The target was a bacterial protein containing a pyridoxamine 5'-phosphate oxidase N-terminal domain, and the binder was a nanobody. The site spanned a loop near the target's N-terminus, several strands with a connecting turn, and the C-terminal helix. All structures and binding outcomes described here were predicted by computer, not measured.

Target sequence: MDDELPHWTHGTVCILATGGEGPHAIPVSTAVRTSETRIVLALGARRGSLRRLREDPRVALTVLAAGDVAFTAHGTAQVVADPLPGLDGVVGVEINVERVSSHKRPTFSIADGVAWGWADDEARERDAAVRSALLTL

Starting nanobody, numbered sequentially along the chain: QVQLVESGGGLVQAGGSLRLSCTASGRTFDLSQMAWFRQAPGKEREFLATVIWDAGATYYMDSVKGRFTISRDKGKNTVYLQMDSLKPEDTAVYYCTAKLEKEPRKRYWGQGTQVTVSS

The predicted pose of the binder on its target:
């Protein structure tokens, strides 16, 4: 039985791992599960992770969140929008999920993910535009 | 190939409600999501809400969150948009859309249904 891609709420901080020049990982908050095998997310056009995934498309996304969510999705990434519609300097990336590794254990549960918030309303509005654009992919 | 047929549009007074339906036919075993867009005269098409087909997870634009509810019936291959507390600004052609798992970069569109909200 293959592990199913779990669900998480929008805004959950996930860790995107890329390879290329060596191991590299960054936090991302825009990852959206759009199907059993697809995740979309936004990256700034000048981020090192974007350069790395263009050179080597193998990526992993790790999610630890409330509701005992603990897993890593492994797959290949590709740029599917450059830029995201209406959002200069922001790139849409798709991960085609090939394998899911559960990190859940009966001896513990994940109670919470990372707490965070937007600095102001302008930042919040920009995030809403990113979310809207990602959902059209 | 997927074909989409919308229904439920019409004329309604401000503050009223409408329920749109959209039924998919064709390669429906491969559905990954269905979504609603709208387009008011002279404006760009606007995403409103989506439902992820396998799990039923839903996502909404902030402008309609709390007033519009997307839902689905997998057995009938049908997505719904319940629209409450309608405003004249909601006047638009509403489009049903779908995506297939094996065609991740293609979106299928219905022909649209007119919703007119009178003041």
């Amino acid at each position: 039985m293959d592990d199913e891609l779990p669900h998480w709420t929008h805004g959950t901080v996930c860790i995107l791992a890329t390879g290329g020049e060596g191991p590299h990982a960054i936090p991302v908050s825009t990852a959206v599960r759009t199907s059993e095998t697809r995740i979309v997310l936004a990256l700034g056009a000048r981020r090192g992770s974007l350069r790395r995934l263009r050179e080597d498309p193998r990526v992993a996304l790790t999610v630890l969140a409330a509701g005992d969510v603990a897993f890593t999705a492994h797959g290949t990434a590709q740029v599917v929008a450059d830029p995201l519609p209406g959002l200069d300097g922001v790139v849409g990336v798709e991960i085609n999920v090939e394998r899911v590794s559960s990190h859940k254990r009966p001896t513990f549960s994940i109670a919470d993910g990372v707490a965070w918030g937007w600095a102001d309303d302008e930042a919040r509005e920009r995030d809403a535009a990113v979310r809207s654009a990602l959902l059209t992919l | 190939q997927v074909q989409l047929v919308e229904s439920g549009g019409g004329l309604v007074q401000a503050g009223g409600s409408l329920r749109l339906s959209c039924t998919a036919s064709g390669r429906t075993f491969d559905l990954s999501q269905m979504a609603w867009f709208r387009q008011a005269p002279g404006k760009e098409r606007e995403f409103l809400a989506t439902v992820i087909w396998d799990a039923g997870a839903t996502y909404y634009m902030d402008s309609v969150k709390g007033r519009f509810t997307i839902s689905r019936d997998k057995g009938k291959n049908t997505v719904y948009l319940q629209m409450d507390s309608l405003k004249p600004e909601d006047t638009a052609v509403y489009y049903c859309t779908a995506k297939l798992e094996k065609e991740p970069r293609k979106r299928y569109w219905g022909q649209g249904t007119q919703v007119t909200v009178s003041s």

In the starting design, the nanobody's framework lay against the target's helix, and CDR2 reached His7 and the strand from Val32 to Thr34. CDR3 met the target's turn at Ser35 to Thr37, the neighbouring strands and the C-terminus. Every swap below was made in the nanobody.

Trial 1 combined D54E and E101V. Asp54 had formed a salt bridge with the target's Arg33, close to the like-charged Glu36, while Glu101 had hydrogen-bonded to Ser35 and Thr37. The modelled interaction became much weaker, with no reliable binding position. Valine's side chain cannot hydrogen-bond, a plausible cause, although the longer acid at 54 may have contributed.

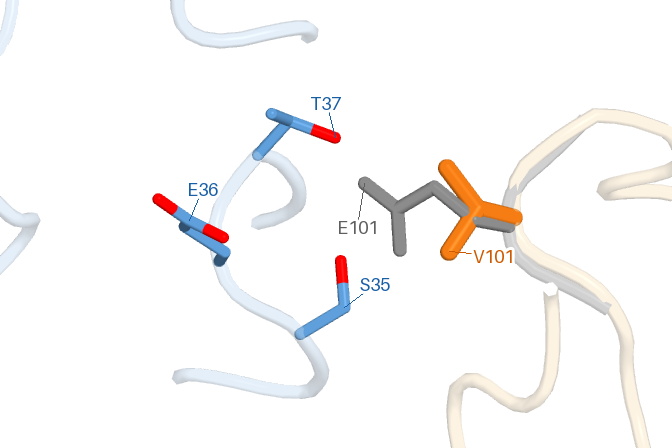
E101V overlaid on the earlier pose near Ser35, Glu36 and Thr37, with the old side chain gray, the new one orange and the target blue. Throughout, dashed lines are the polar contacts of just the one model drawn; the discussion ignores those that don't recur across predictions.

Trial 2 paired L31I in CDR1 with E103Q in CDR3, neither of which replaced a residue in steady contact with the target. The pair was expected to reduce affinity, and the nanobody's placement became uncertain. The contacts did not explain why.

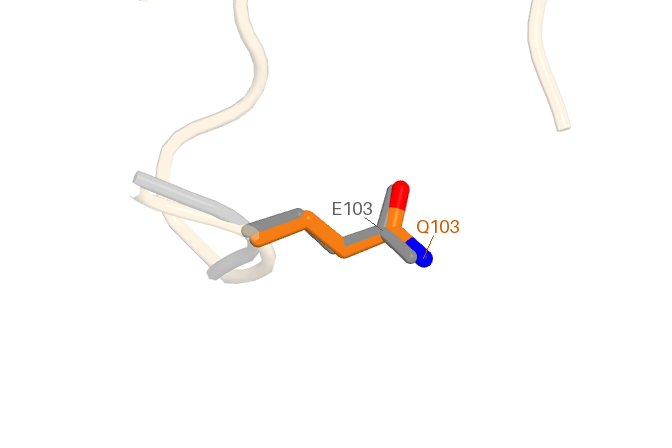
E103Q overlaid on the earlier pose, with no target residue near enough to draw.

Trial 3 introduced E101Q and R107L, where Glu101 had held the target's turn and Arg107 had hydrogen-bonded to the backbone of its Thr136. Predicted affinity fell sharply, and no dependable pose emerged. Glutamine lacks glutamate's charge and leucine has no polar side chain, so either attachment could have suffered.

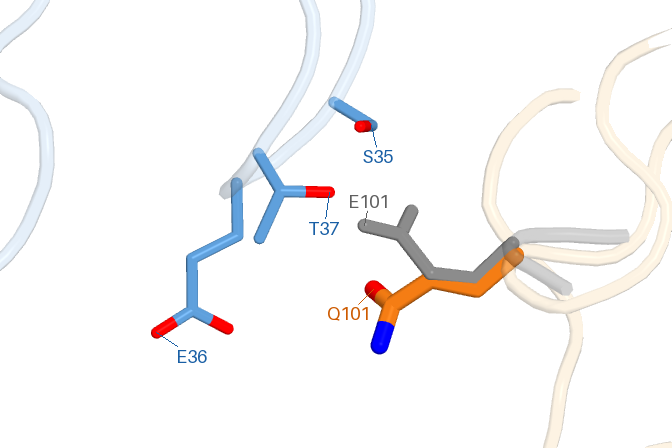
E101Q overlaid on the earlier pose beside Ser35, Glu36 and Thr37.

Trial 4 joined L31I to A55M. Leu31 had no lasting contact, and Ala55 in CDR2 had rested against the target's His7. The modelled interaction grew much stronger, and this design became the running best. Met55 touched both His7 and Arg33, and the nanobody's Asp54 now lay against Glu36, while Ile31 made no steady contact. Methionine's long, flexible side chain probably filled space that alanine left open, though it was not tested alone.

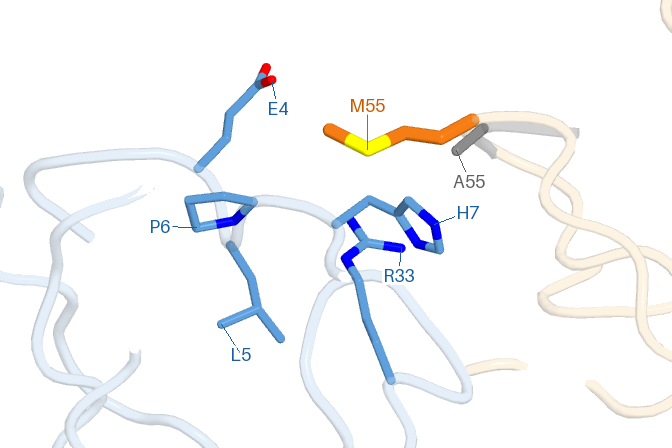
A55M beside the target's Glu4 to His7 and Arg33.

Trial 5 made T50A and A57V in CDR2, where Thr50 had only grazed the target's Leu135 and Ala57 had touched His7. These swaps were expected to enhance affinity and were carried into the running best. Val57 stayed against His7, Ala50 had no steady partner, and the framework's Phe47 gained contact with the target's Ser132. Valine may have covered the histidine ring better, or the smaller residue at 50 may have let the helix settle closer.

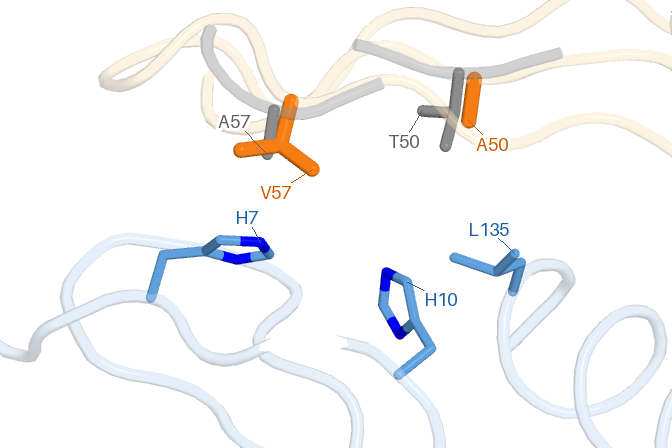
A57V and T50A with the target's His7, His10 and Leu135.

Trial 6 brought together E101Y and P104R. Glu101 had bonded to the target's turn, and Pro104 had leaned on its Arg38. The computed interaction weakened greatly and lost any well-defined pose. Tyrosine may have been too bulky for the turn, and arginine at 104 would have set a positive charge beside another.

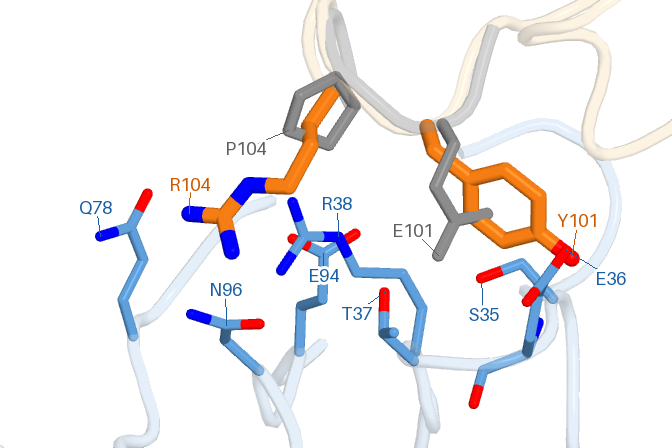
P104R and E101Y overlaid on the earlier pose near Ser35 to Arg38, Gln78 and Glu94.

Trial 7 tested M55D with Y59H. Met55 had lain against the target's His7 and Arg33, and Tyr59 against His10, Val32 and Leu135. A large loss of affinity was predicted. Asp55 hydrogen-bonded to His7 and formed a salt bridge with Arg33, but His59 retained only Leu135, and the nanobody's Asp54, Val57 and Glu101 also lost packing. The new polar bonds apparently could not make up for the lost surface contact.

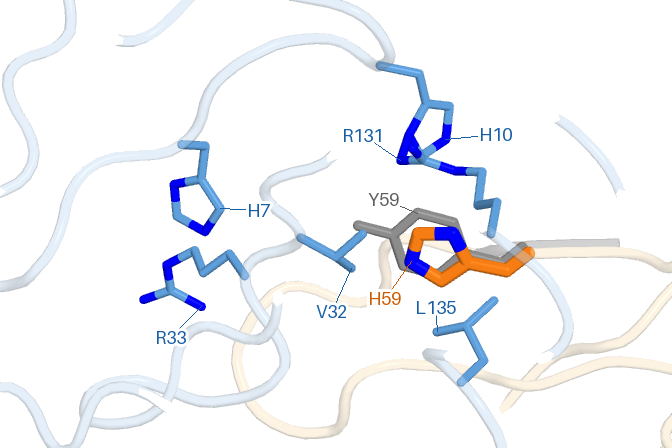
Y59H among the target's His10, Val32, Leu135 and their neighbours.

Trial 8 combined Q33R and K99A. The nanobody's Gln33 had brushed the target's Thr34 and Leu135, while Lys99 had lain along Leu137 and hydrogen-bonded to its backbone. The modelled interaction was far weaker, with no trustworthy placement. Alanine could not supply lysine's bond to the end of the target chain, and arginine may have crowded the interface.

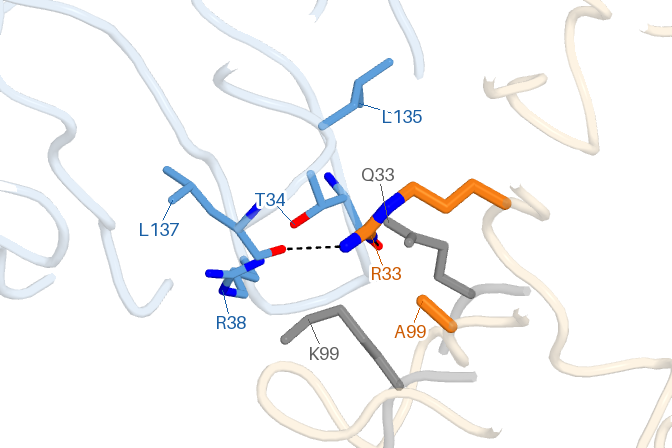
Q33R and K99A with the target's Thr34, Arg38, Leu135 and Leu137.

Trial 9 paired Q33F, at the same lightly touching position, with I52T, where Ile52 had rested on the target's Thr34. This was expected to reduce affinity greatly. Phe33 pressed against Thr34 and Leu135, but Thr52 had no steady contact and the pose shifted. The nanobody's Ser32, Asp54 and Val57 found new partners, yet Asp54 lost its salt bridge to Arg33. The bulky ring, the smaller residue at 52, or both may have unseated CDR2.

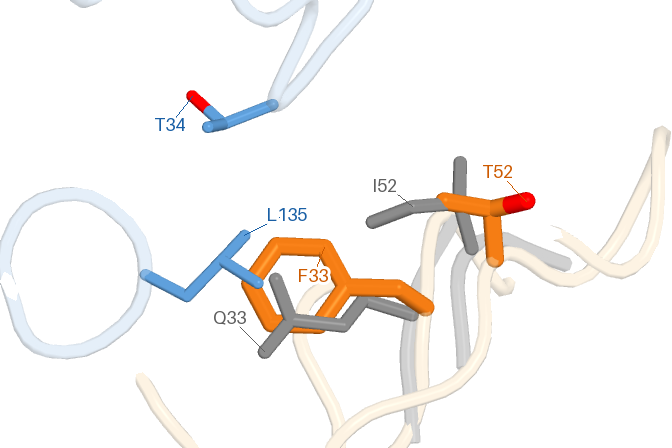
Q33F and I52T near Thr34 and Leu135, with the old binder overlaid on the new pose.

Trial 10 made the charge-preserving swaps E101D and R105K. Glu101 had bonded to the turn, and Arg105 had a hydrogen bond to the target's Gln78 and a salt bridge to Glu94. Predicted binding became much weaker, and the pose was unresolved. Charge alone seemed insufficient: aspartate has less reach than glutamate, and lysine lacks arginine's broad bonding group.

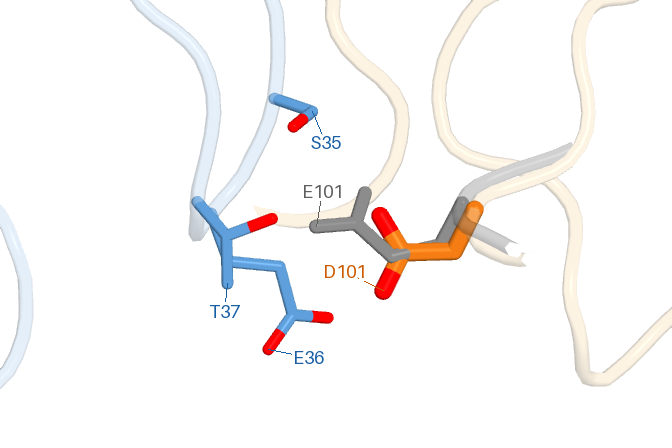
E101D overlaid on the earlier pose beside Ser35, Glu36 and Thr37.

Trial 11 introduced K99E and R107S. Lys99 had bonded to the target's Leu137, and in the running best Arg107 bonded to the backbone from Leu135 to Leu137. Expected affinity dropped steeply, without a reliable pose. The C-terminal end of a helix exposes carbonyl oxygens that suit positive side chains, so glutamate was probably repelled and serine too short.

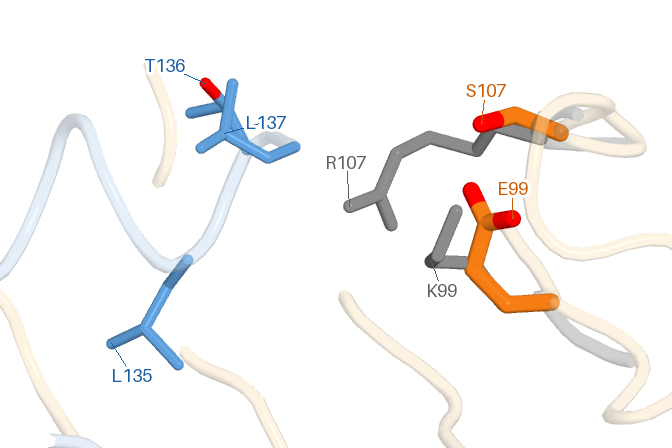
R107S and K99E overlaid on the earlier pose near Leu135, Thr136 and Leu137.

Trial 12 applied R105H and R107L to the arginines that had held the target's Gln78 and Glu94 and its helix end, respectively. The modelled interaction again weakened greatly, leaving the placement in doubt. Histidine is shorter and mostly neutral, and leucine is nonpolar, so both attachments were probably compromised.

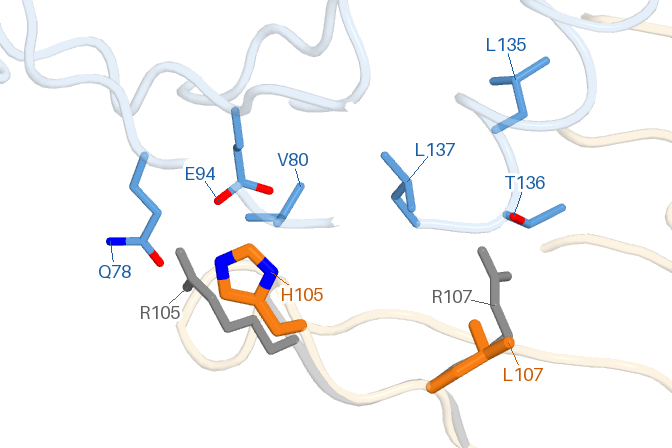
R105H and R107L overlaid on the earlier pose near Gln78, Val80, Glu94 and Leu135 to Leu137.

Trial 13 combined K99D and P104R, replacing the partners of the target's Leu137 and Arg38. The prediction was for much lower affinity, with no settled pose. Each swap likely created repulsion, aspartate with the target's C-terminus and arginine with Arg38.

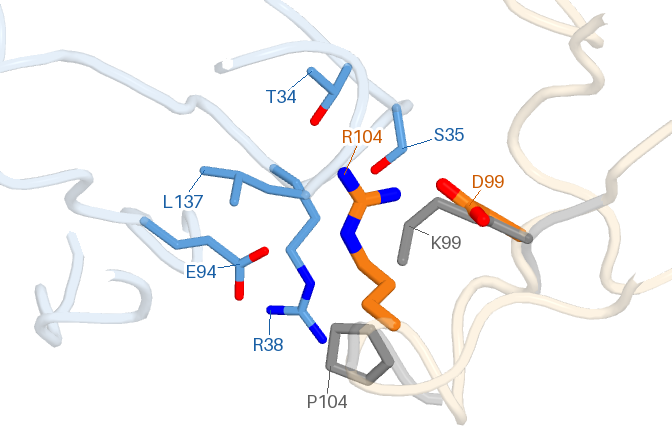
P104R and K99D overlaid on the earlier pose near Arg38, Glu94 and Leu137.

Trial 14 joined Y59K to E101I. Tyr59 had covered the target's His10, Val32 and Leu135, and Glu101 had bonded to Ser35 and Thr37. The computed interaction was far weaker and could not be placed reliably. The swaps put a charge on a largely nonpolar patch and a hydrocarbon on a polar one, and either could explain the loss.

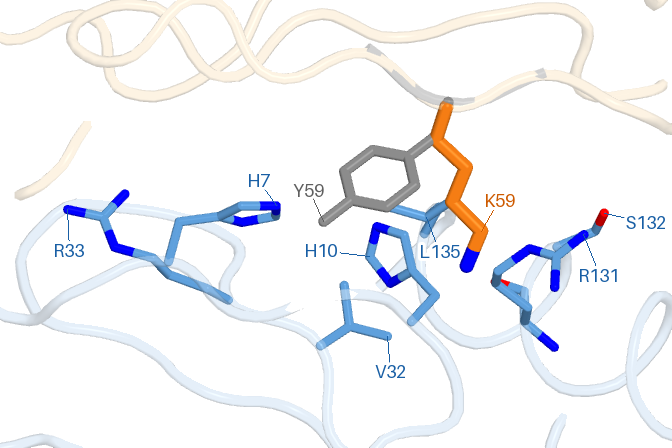
Y59K overlaid on the earlier pose near His10, Val32 and Leu135.

Trial 15 paired S32Y with P104N. The nanobody's Ser32 had skimmed the target's Thr34 and Ser35, and Pro104 had rested on Arg38. A large reduction in affinity was expected, and no convincing pose was found. Tyrosine may not have fitted, while losing proline may have loosened CDR3, which could also apply to arginine at 104.

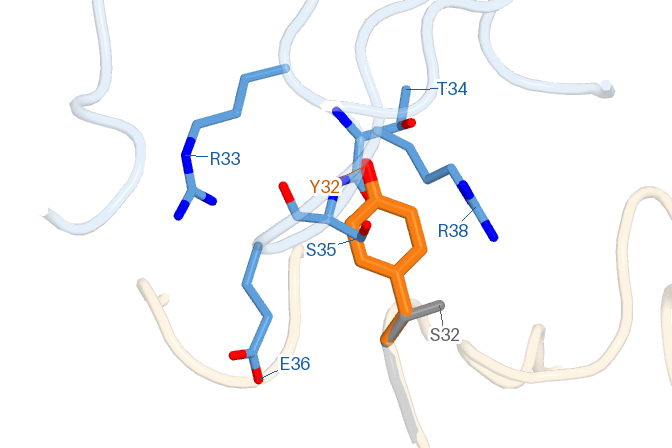
S32Y overlaid on the earlier pose beside Arg33 to Glu36 and Arg38.

The best design overall came from trial 5 and carried L31I, T50A, A55M and A57V. Its interface was confidently modelled, and its predicted binding was much stronger than that of the start.

Final nanobody: QVQLVESGGGLVQAGGSLRLSCTASGRTFDISQMAWFRQAPGKEREFLAAVIWDMGVTYYMDSVKGRFTISRDKGKNTVYLQMDSLKPEDTAVYYCTAKLEKEPRKRYWGQGTQVTVSS

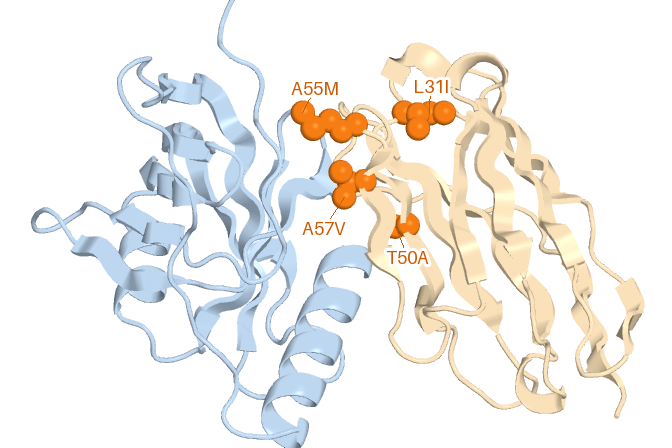
The final complex, with the target pale blue, the nanobody pale orange and side chains that differ from the start as orange spheres.

Because every trial changed two residues, the preferences at single positions remained inferences. The predictions favored nonpolar side chains in CDR2: methionine at 55 and valine at 57 against the target's His7, isoleucine at 52 on Thr34, and tyrosine at 59 across His10, Val32 and Leu135. A small residue suited position 50, and the framework's Phe37 and Phe47 covered the helix.

The target's polar groups were best matched by aspartate at 54 for Arg33, glutamate at 101 for Ser35 and Thr37, arginine at 105 for Gln78 and Glu94, and lysine at 99 and arginine at 107 for the C-terminal backbone. The predictions argued against replacing these residues, even with close relatives at 54, 101 or 105. They also disfavored acids at 99, bulky side chains at 32 or 33, and the loss of Pro104 beside the target's Arg38.